# Binding an OB-fold protein from Endozoicomonas

A phenylalanine closes the target chain, putting an aromatic ring beside an isoleucine on a surface rich in lysine and arginine. The target is a bacterial OB-fold domain-containing protein from Endozoicomonas, possibly just one domain of it.

Target: MKGLFFSGLCLLSLPAFSENYFPLPSPVASSEAHDYKKQSIDQVIEKSDDEELVRLSGQIIKKLKCSTYLFRDKTGEIQIQIEDDDIPQKGLLFGSPTIIKGEVTKNPSKPIVVEAEKIRYIF

Starting 67-residue minibinder: QQEALERLIQELFNERMRDYFAEEGEEEEEESEEAREEREDARELFRENWPQGKAAVLRRRAARAAQ

Co-folded model of the target and the binder:
Amino acid sequence: MKGLFFSGLCLLSLPAFSENYFPLPSPVASSEAHDYKKQSIDQVIEKSDDEELVRLSGQIIKKLKCSTYLFRDKTGEIQIQIEDDDIPQKGLLFGSPTIIKGEVTKNPSKPIVVEAEKIRYIF
Amino acid sequence: QQEALERLIQELFNERMRDYFAEEGEEEEEESEEAREEREDARELFRENWPQGKAAVLRRRAARAAQ
């Protein structure tokens, strides 16, 4: 055996090397930052999975507690978490039309929250 | 009449988008469907909320003229 010769690896190349290459892990550098799914608040509550990336359109209404705010659209209200580093340089504009991109957090014993990653004011 | 207003609002939205990406140091990408959908969401919010957002738009244009 020319053990390190490995040779088998080369021959395997044909079939793709990873038996589950369909669906393939994507070693491609996927830009997850642009893969936010548009959802309304009621859809987040009813349908979104924990850790799902979502895009919400609505308004920040008021602060609830440290780093936690109430966000509202036409379908309902949801808590969002905005860390200090993610607050836009203008600050938070309550009542202004806003797009939030972030990650859903669903835990059985806690309110559903969207952890904001980007905040974009329309005006 | 109303169509002219809608056209103006569309033009001002396009201007706002250019300003937004310039401020962020980013280029707008129209290649991905997600980027296109986000632009459509932003446009709808801009149009729906134009009465309340008008002052901000005009203020920004005046500030730009005064550079």

Every structure here is modelled, and every binding effect is predicted from those models, not measured. Each candidate carries one mutation in the binder and is compared with the template, the best design so far.

## A42F

Q: Up, down or flat: how does A42F affect predicted binding?

A: Down. Ala42 in helix 2 only grazes the target's Ile99, Arg120 and Ile122. Phenylalanine packs against Ile122, but the binder's Glu26 loses its salt bridge to Lys118, suggesting that the ring disturbs the fit.

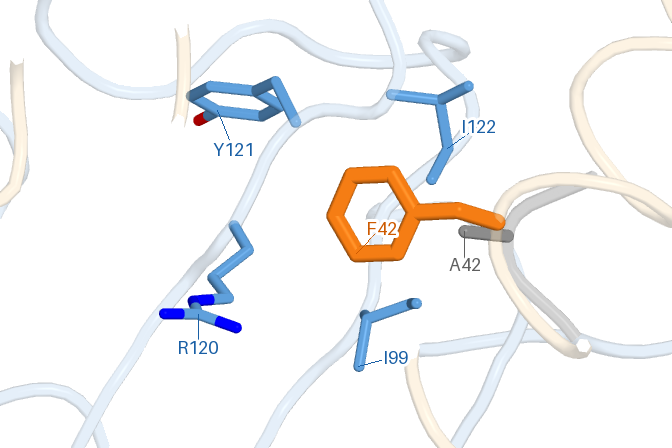
A42F near Ile99, Arg120 and Ile122, with the old side chain gray, the new one orange and target residues blue. Each close-up shows one of several predicted models, with close polar atoms joined by dashes; a bond that most other predictions lack is treated as absent in the text.

## D41A

Q: What does D41A do to recognition of the target?

A: Predicted recognition suffers badly. Asp41 in helix 2 forms salt bridges with the target's Lys38 and Arg55. Alanine cannot pair with either, which probably explains why no reliable bound arrangement emerges.

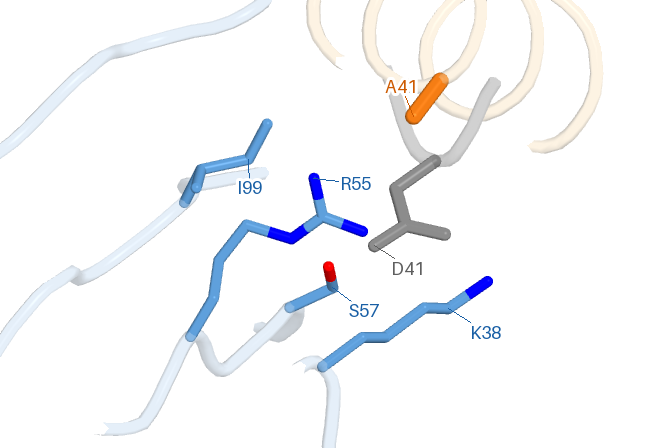
D41A with the target's Lys38 and Arg55.

## L45M

Q: With L45M, is binding tightened or loosened?

A: Tightened, by the look of the model. Leu45 in helix 2 rests on the target's Ser57, Ile99 and Ile122. Methionine keeps these and also reaches Pro97 and Thr98; its flexible, unbranched chain seems to follow the surface better. This candidate becomes the template.

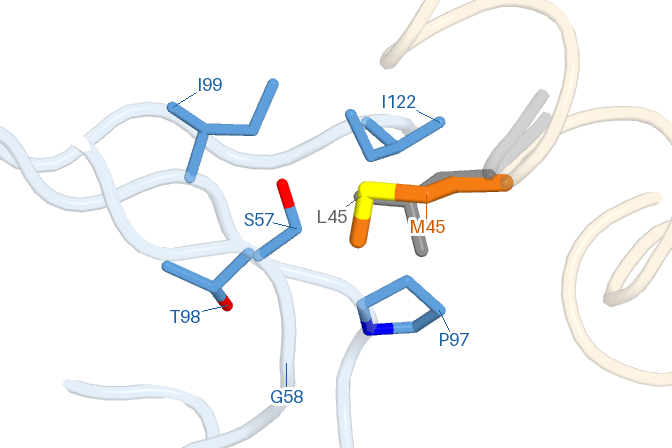
L45M among the target's Ser57, Pro97, Thr98, Ile99 and Ile122.

## E23D

Q: Does E23D send predicted binding up, down or nowhere?

A: Sharply down. Glu23 in helix 1 just brushes the target's Arg120, and the shorter aspartate holds no lasting contact. The binder's Arg60 also loses its hydrogen bond to Phe123. So faint an original contact hardly explains the drop, though aspartate's poorer fit in helices may contribute.

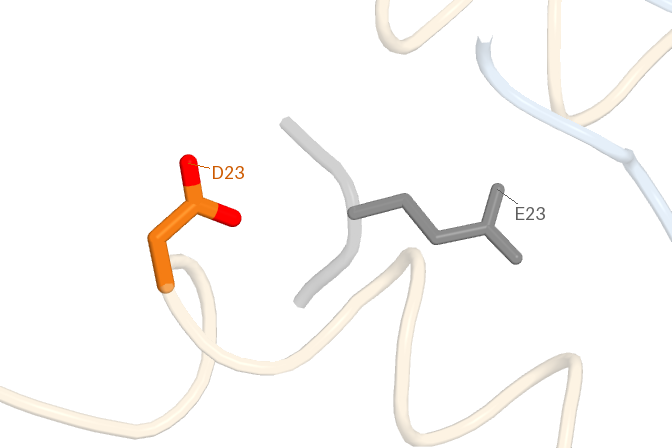
E23D, with the old binder overlaid on the new pose and no target residue near enough to draw.

## R16Q

Q: How does R16Q affect recognition?

A: It suffers greatly in the prediction. Arg16 in helix 1 hydrogen-bonds to the target backbone at Tyr121, Ile122 and Phe123, and packs against the last two. Glutamine keeps only the Ile122 bond. That network apparently outweighs any repulsion between arginine and the target's nearby Lys90.

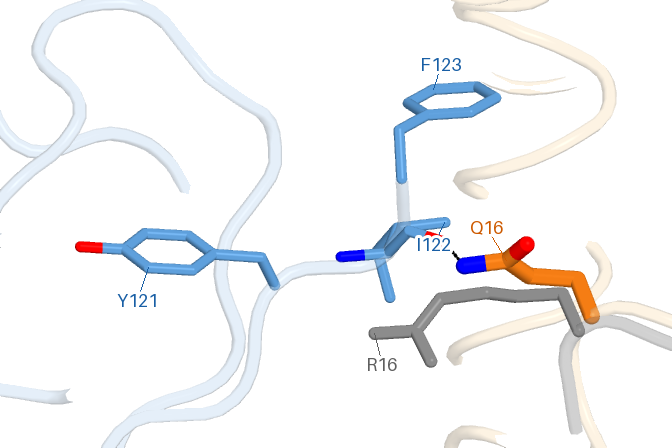
R16Q beside the target's Tyr121, Ile122 and Phe123.

## E24Q

Q: Does E24Q tighten or loosen binding?

A: It loosens it considerably, according to the model. Glu24 in helix 1 forms a salt bridge with the target's Lys101 and lies against Arg120. Glutamine hydrogen-bonds to Arg120 but gives up the bridge. With the shape nearly unchanged, the lost charge is the likely cause.

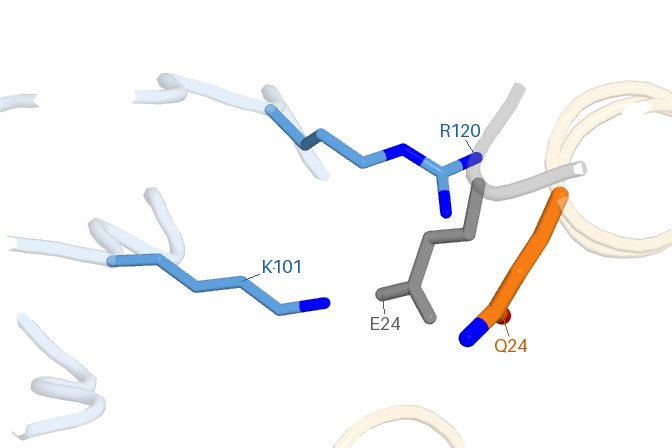
E24Q with the target's Lys101 and Arg120.

## R16F

Q: Up, down or flat: where does R16F take predicted binding?

A: Far down. Phenylalanine packs against the target's Ile122 and Phe123, as Arg16 does, but its ring cannot donate arginine's hydrogen bonds. The binder's Arg60 loses its bond to Phe123 too. Packing alone seems insufficient here.

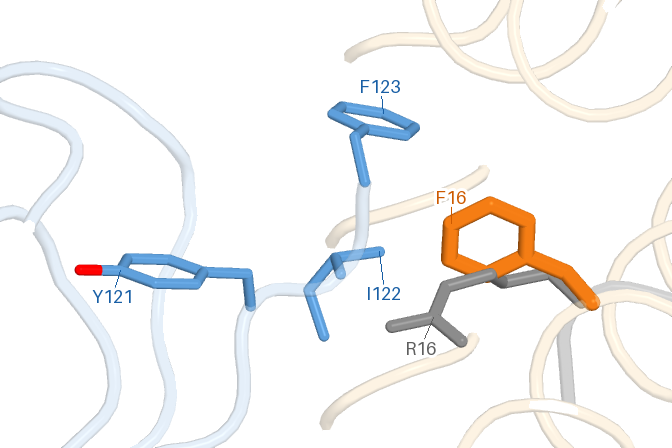
R16F beside the target's Tyr121, Ile122 and Phe123.

## R60Y

Q: What is the effect of R60Y on recognition?

A: Predicted recognition suffers severely. Arg60 in helix 3 hydrogen-bonds to the backbone of the target's Phe123, where a positive charge plausibly suits the chain's end. Tyrosine finds no stable contact, and the binder's Arg16 loses its bond to Tyr121.

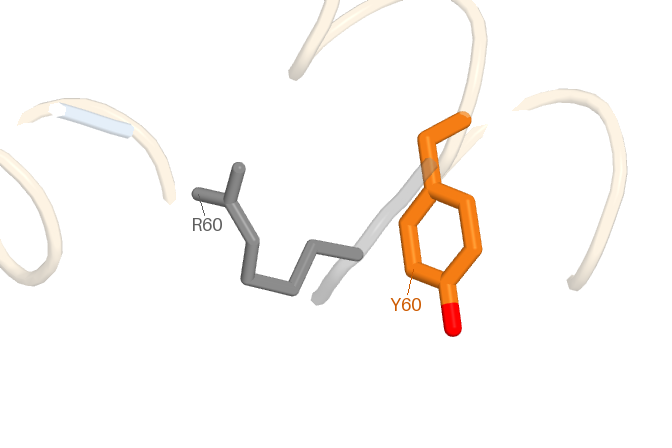
R60Y, with the old binder overlaid on the new pose and no target residue within drawing range.

## M45F

Q: With M45F, is binding tighter or looser?

A: Much looser, the model suggests. Phenylalanine keeps methionine's contacts with the target's Ser57, Pro97 and Ile122 and gains Gly58, but leaves Thr98 and Ile99. The binder's Arg16 also comes away from Phe123. A rigid ring probably fits this patch less well than either methionine or leucine.

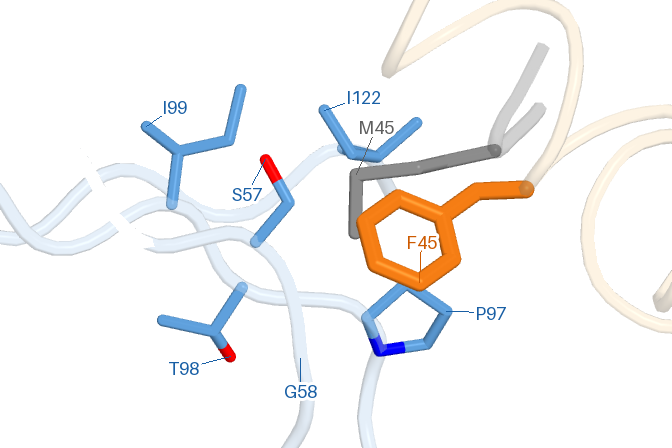
M45F among the target's Ser57, Gly58, Pro97, Thr98, Ile99 and Ile122.

## R16W

Q: Is predicted binding up, down or flat with R16W?

A: Steeply down. Tryptophan hydrogen-bonds to the target's Ile122 backbone and packs against Phe123, but loses arginine's bonds to Tyr121 and Phe123. Like glutamine and phenylalanine, it lacks the charged, multi-donor tip this spot appears to need.

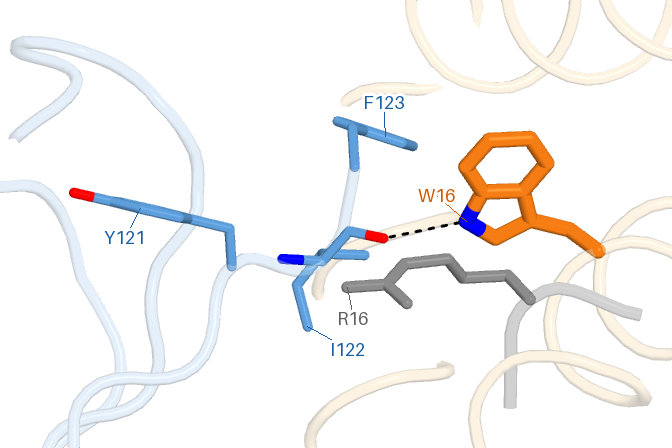
R16W beside the target's Tyr121, Ile122 and Phe123.

## Q52R

Q: How well is the target recognised with Q52R?

A: Less well, in the prediction. At this helix 3 position, glutamine and arginine both hydrogen-bond to the backbone of the target's Gly95, so the contacts leave the decline unexplained.

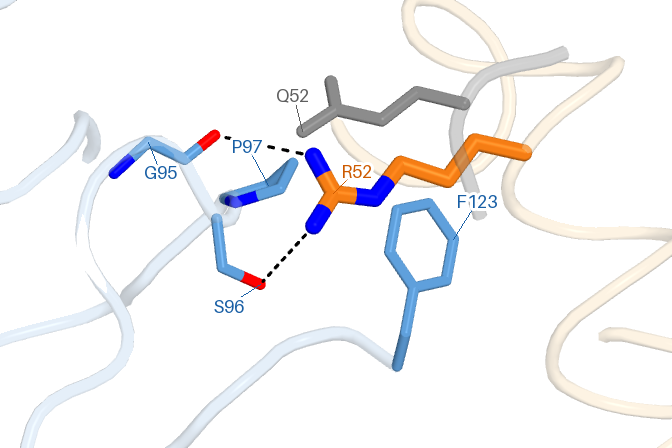
Q52R near the target's Gly95, Pro97 and Phe123.

## E34N

Q: Is binding tightened or loosened by E34N?

A: Seemingly neither, in the model. Glu34 in helix 2 lies against the target's Asp35, negative beside negative. Asparagine replaces that pairing with a hydrogen bond, yet brings no clear gain, so the template keeps glutamate.

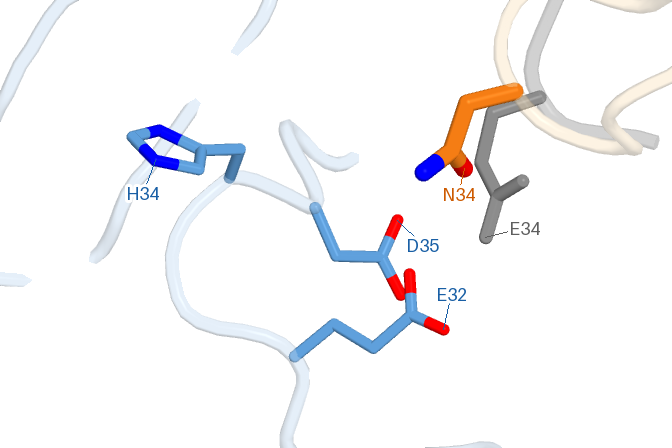
E34N near the target's His34 and Asp35.

## E34Q

Q: Up, down or flat: what does E34Q do to predicted binding?

A: Flat. Glutamine stays against the target's Asp35 and adds hydrogen bonds to the backbone of His34 and Tyr36. With both amides changing little, this loop contact looks tolerant. Glu34 remains.

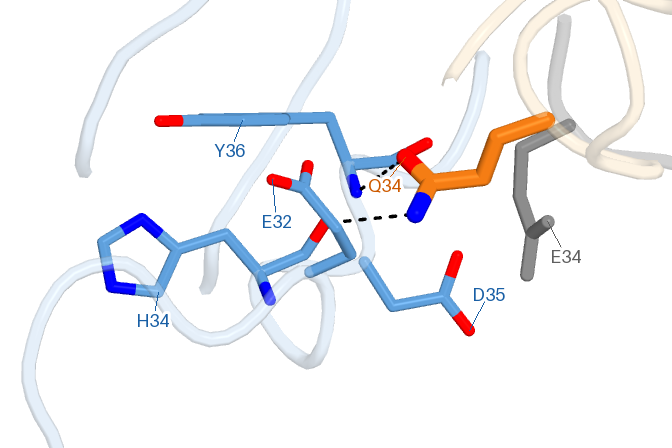
E34Q near the target's His34, Asp35 and Tyr36.

## E38A

Q: What happens to recognition with E38A?

A: It is predicted to suffer heavily. Glu38 in helix 2 packs against the target's Arg55 and forms a salt bridge with Lys101. Alanine keeps the packing without the bridge, and the binder's Glu48 loses its pairing with Lys74. This basic patch appears to need a polar partner.

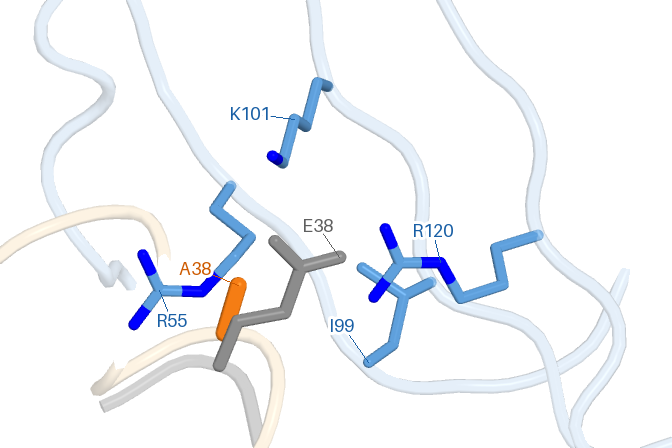
E38A with the target's Arg55, Lys101 and Arg120.

## G53A

Q: Does G53A make binding tighter or looser?

A: Tighter, by the look of the model. Gly53 in helix 3 scarcely reaches the target's Phe123. Alanine's methyl group packs against it, and the binder's Gln52 and Ala56 join in, although Val57 loses contact. Alanine may also steady the helix. The template now carries L45M and G53A.

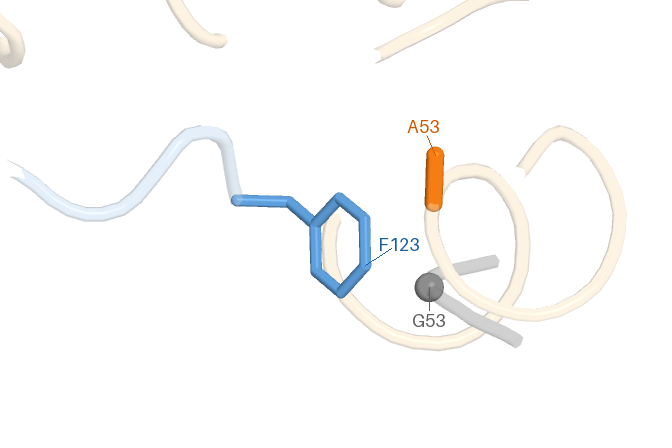
G53A beside the target's Phe123.

## Y20H

Q: Does predicted binding go up, go down or stay flat with Y20H?

A: Down. Tyr20 in helix 1 lies against the target's Arg120 and Ile122. Histidine keeps only Arg120, and the binder's Arg16 also stops packing against Ile122. The smaller, more polar ring probably covers this hydrophobic spot less well.

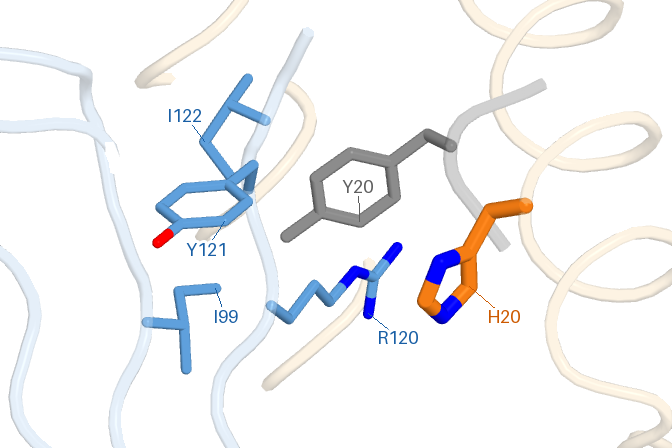
Y20H with the target's Arg120 and Ile122.

## E38M

Q: How does recognition respond to E38M?

A: It suffers badly in the prediction. In the current template, Glu38 bridges to the target's Lys101 and Arg120 while touching Arg55 and Ile99. Methionine offers similar length without the charge and yields no dependable pose, suggesting that reach alone is not enough.

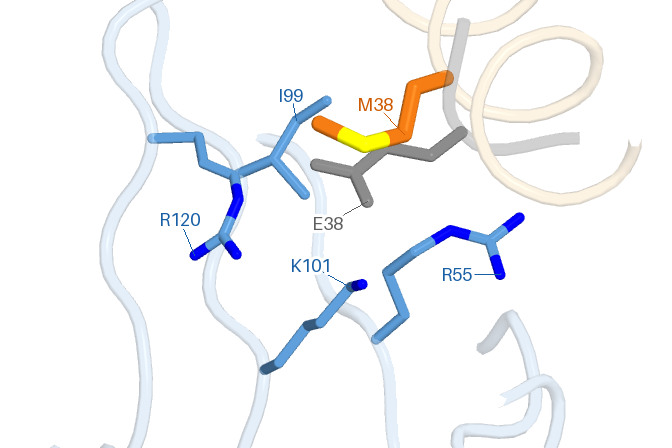
E38M among the target's Arg55, Ile99, Lys101 and Arg120.

## E38S

Q: With E38S, is binding tightened or loosened?

A: Loosened, the model indicates. Serine gives up glutamate's salt bridges but still touches the target's Arg55 and hydrogen-bonds to Arg120. That bond may be why the penalty is milder than with alanine or methionine.

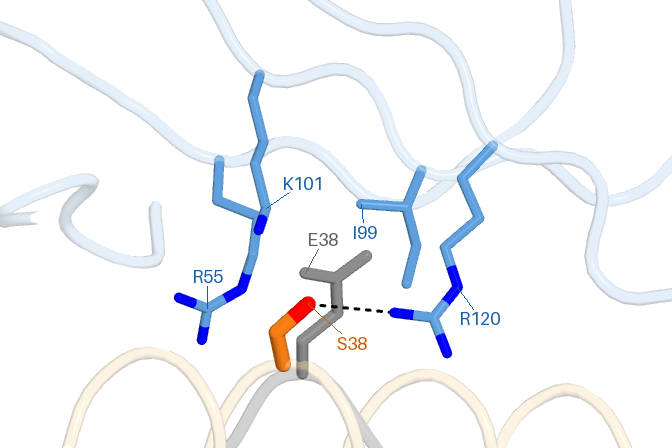
E38S among the target's Arg55, Lys101 and Arg120.

## A42M

Q: Up, down or flat: how does A42M affect predicted binding?

A: Far down. Methionine packs against the target's Ile99, Arg120 and Ile122, far more contact than alanine makes. However, the binder's Arg16 and Tyr20 lose their packing against Ile122, and Phe21 leaves Arg120. As with phenylalanine, added bulk seems to displace useful contacts.

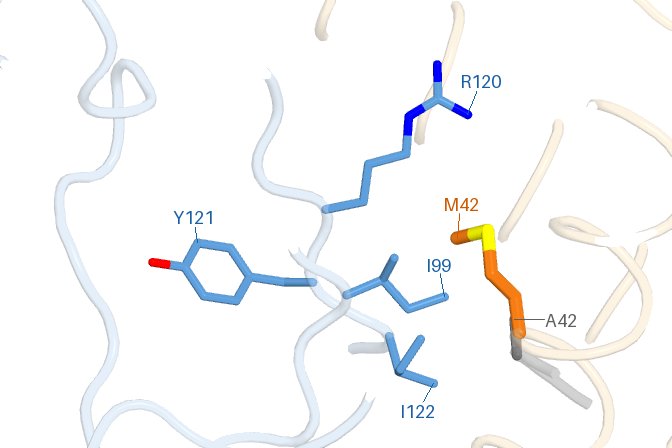
A42M near the target's Ile99, Arg120 and Ile122.

## The resulting design

The best design carries L45M and G53A. It is predicted to bind far better than the start, with a confidently modelled interface.

Final sequence: QQEALERLIQELFNERMRDYFAEEGEEEEEESEEAREEREDAREMFRENWPQAKAAVLRRRAARAAQ

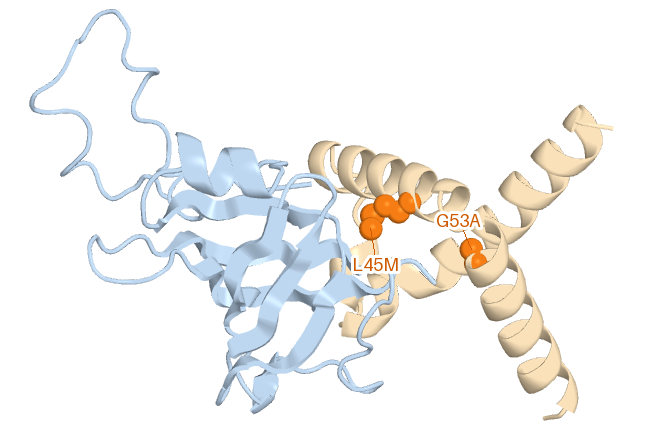
The whole final complex, with the target pale blue, the binder pale orange and the side chains from L45M and G53A as orange spheres.

## What this target wants

The predictions favor closely fitted packing supported by complementary charges. Flexible Met45 suits the target's Ser57, Pro97, Thr98, Ile99 and Ile122. Ala53 gives Phe123 a small nonpolar partner, and Tyr20 spans Arg120 and Ile122. The binder's Phe46 also touches Ile122 and Phe123, but is untested.

They favor Arg16 and Arg60 for hydrogen bonding to the backbone at the target's end, despite nearby Lys90. The basic surface calls for acids: Asp41 for Lys38 and Arg55, and Glu38 for Lys101 and Arg120. Glu23, Glu24 and Gln52 are also preferred over the replacements tried, while position 34 tolerates amides.

They disfavor bulk at binder position 42, rings at 16, 45 or 60, and loss of charge at 24, 38 or 41. Extra contacts appear worthwhile only when the surrounding fit survives.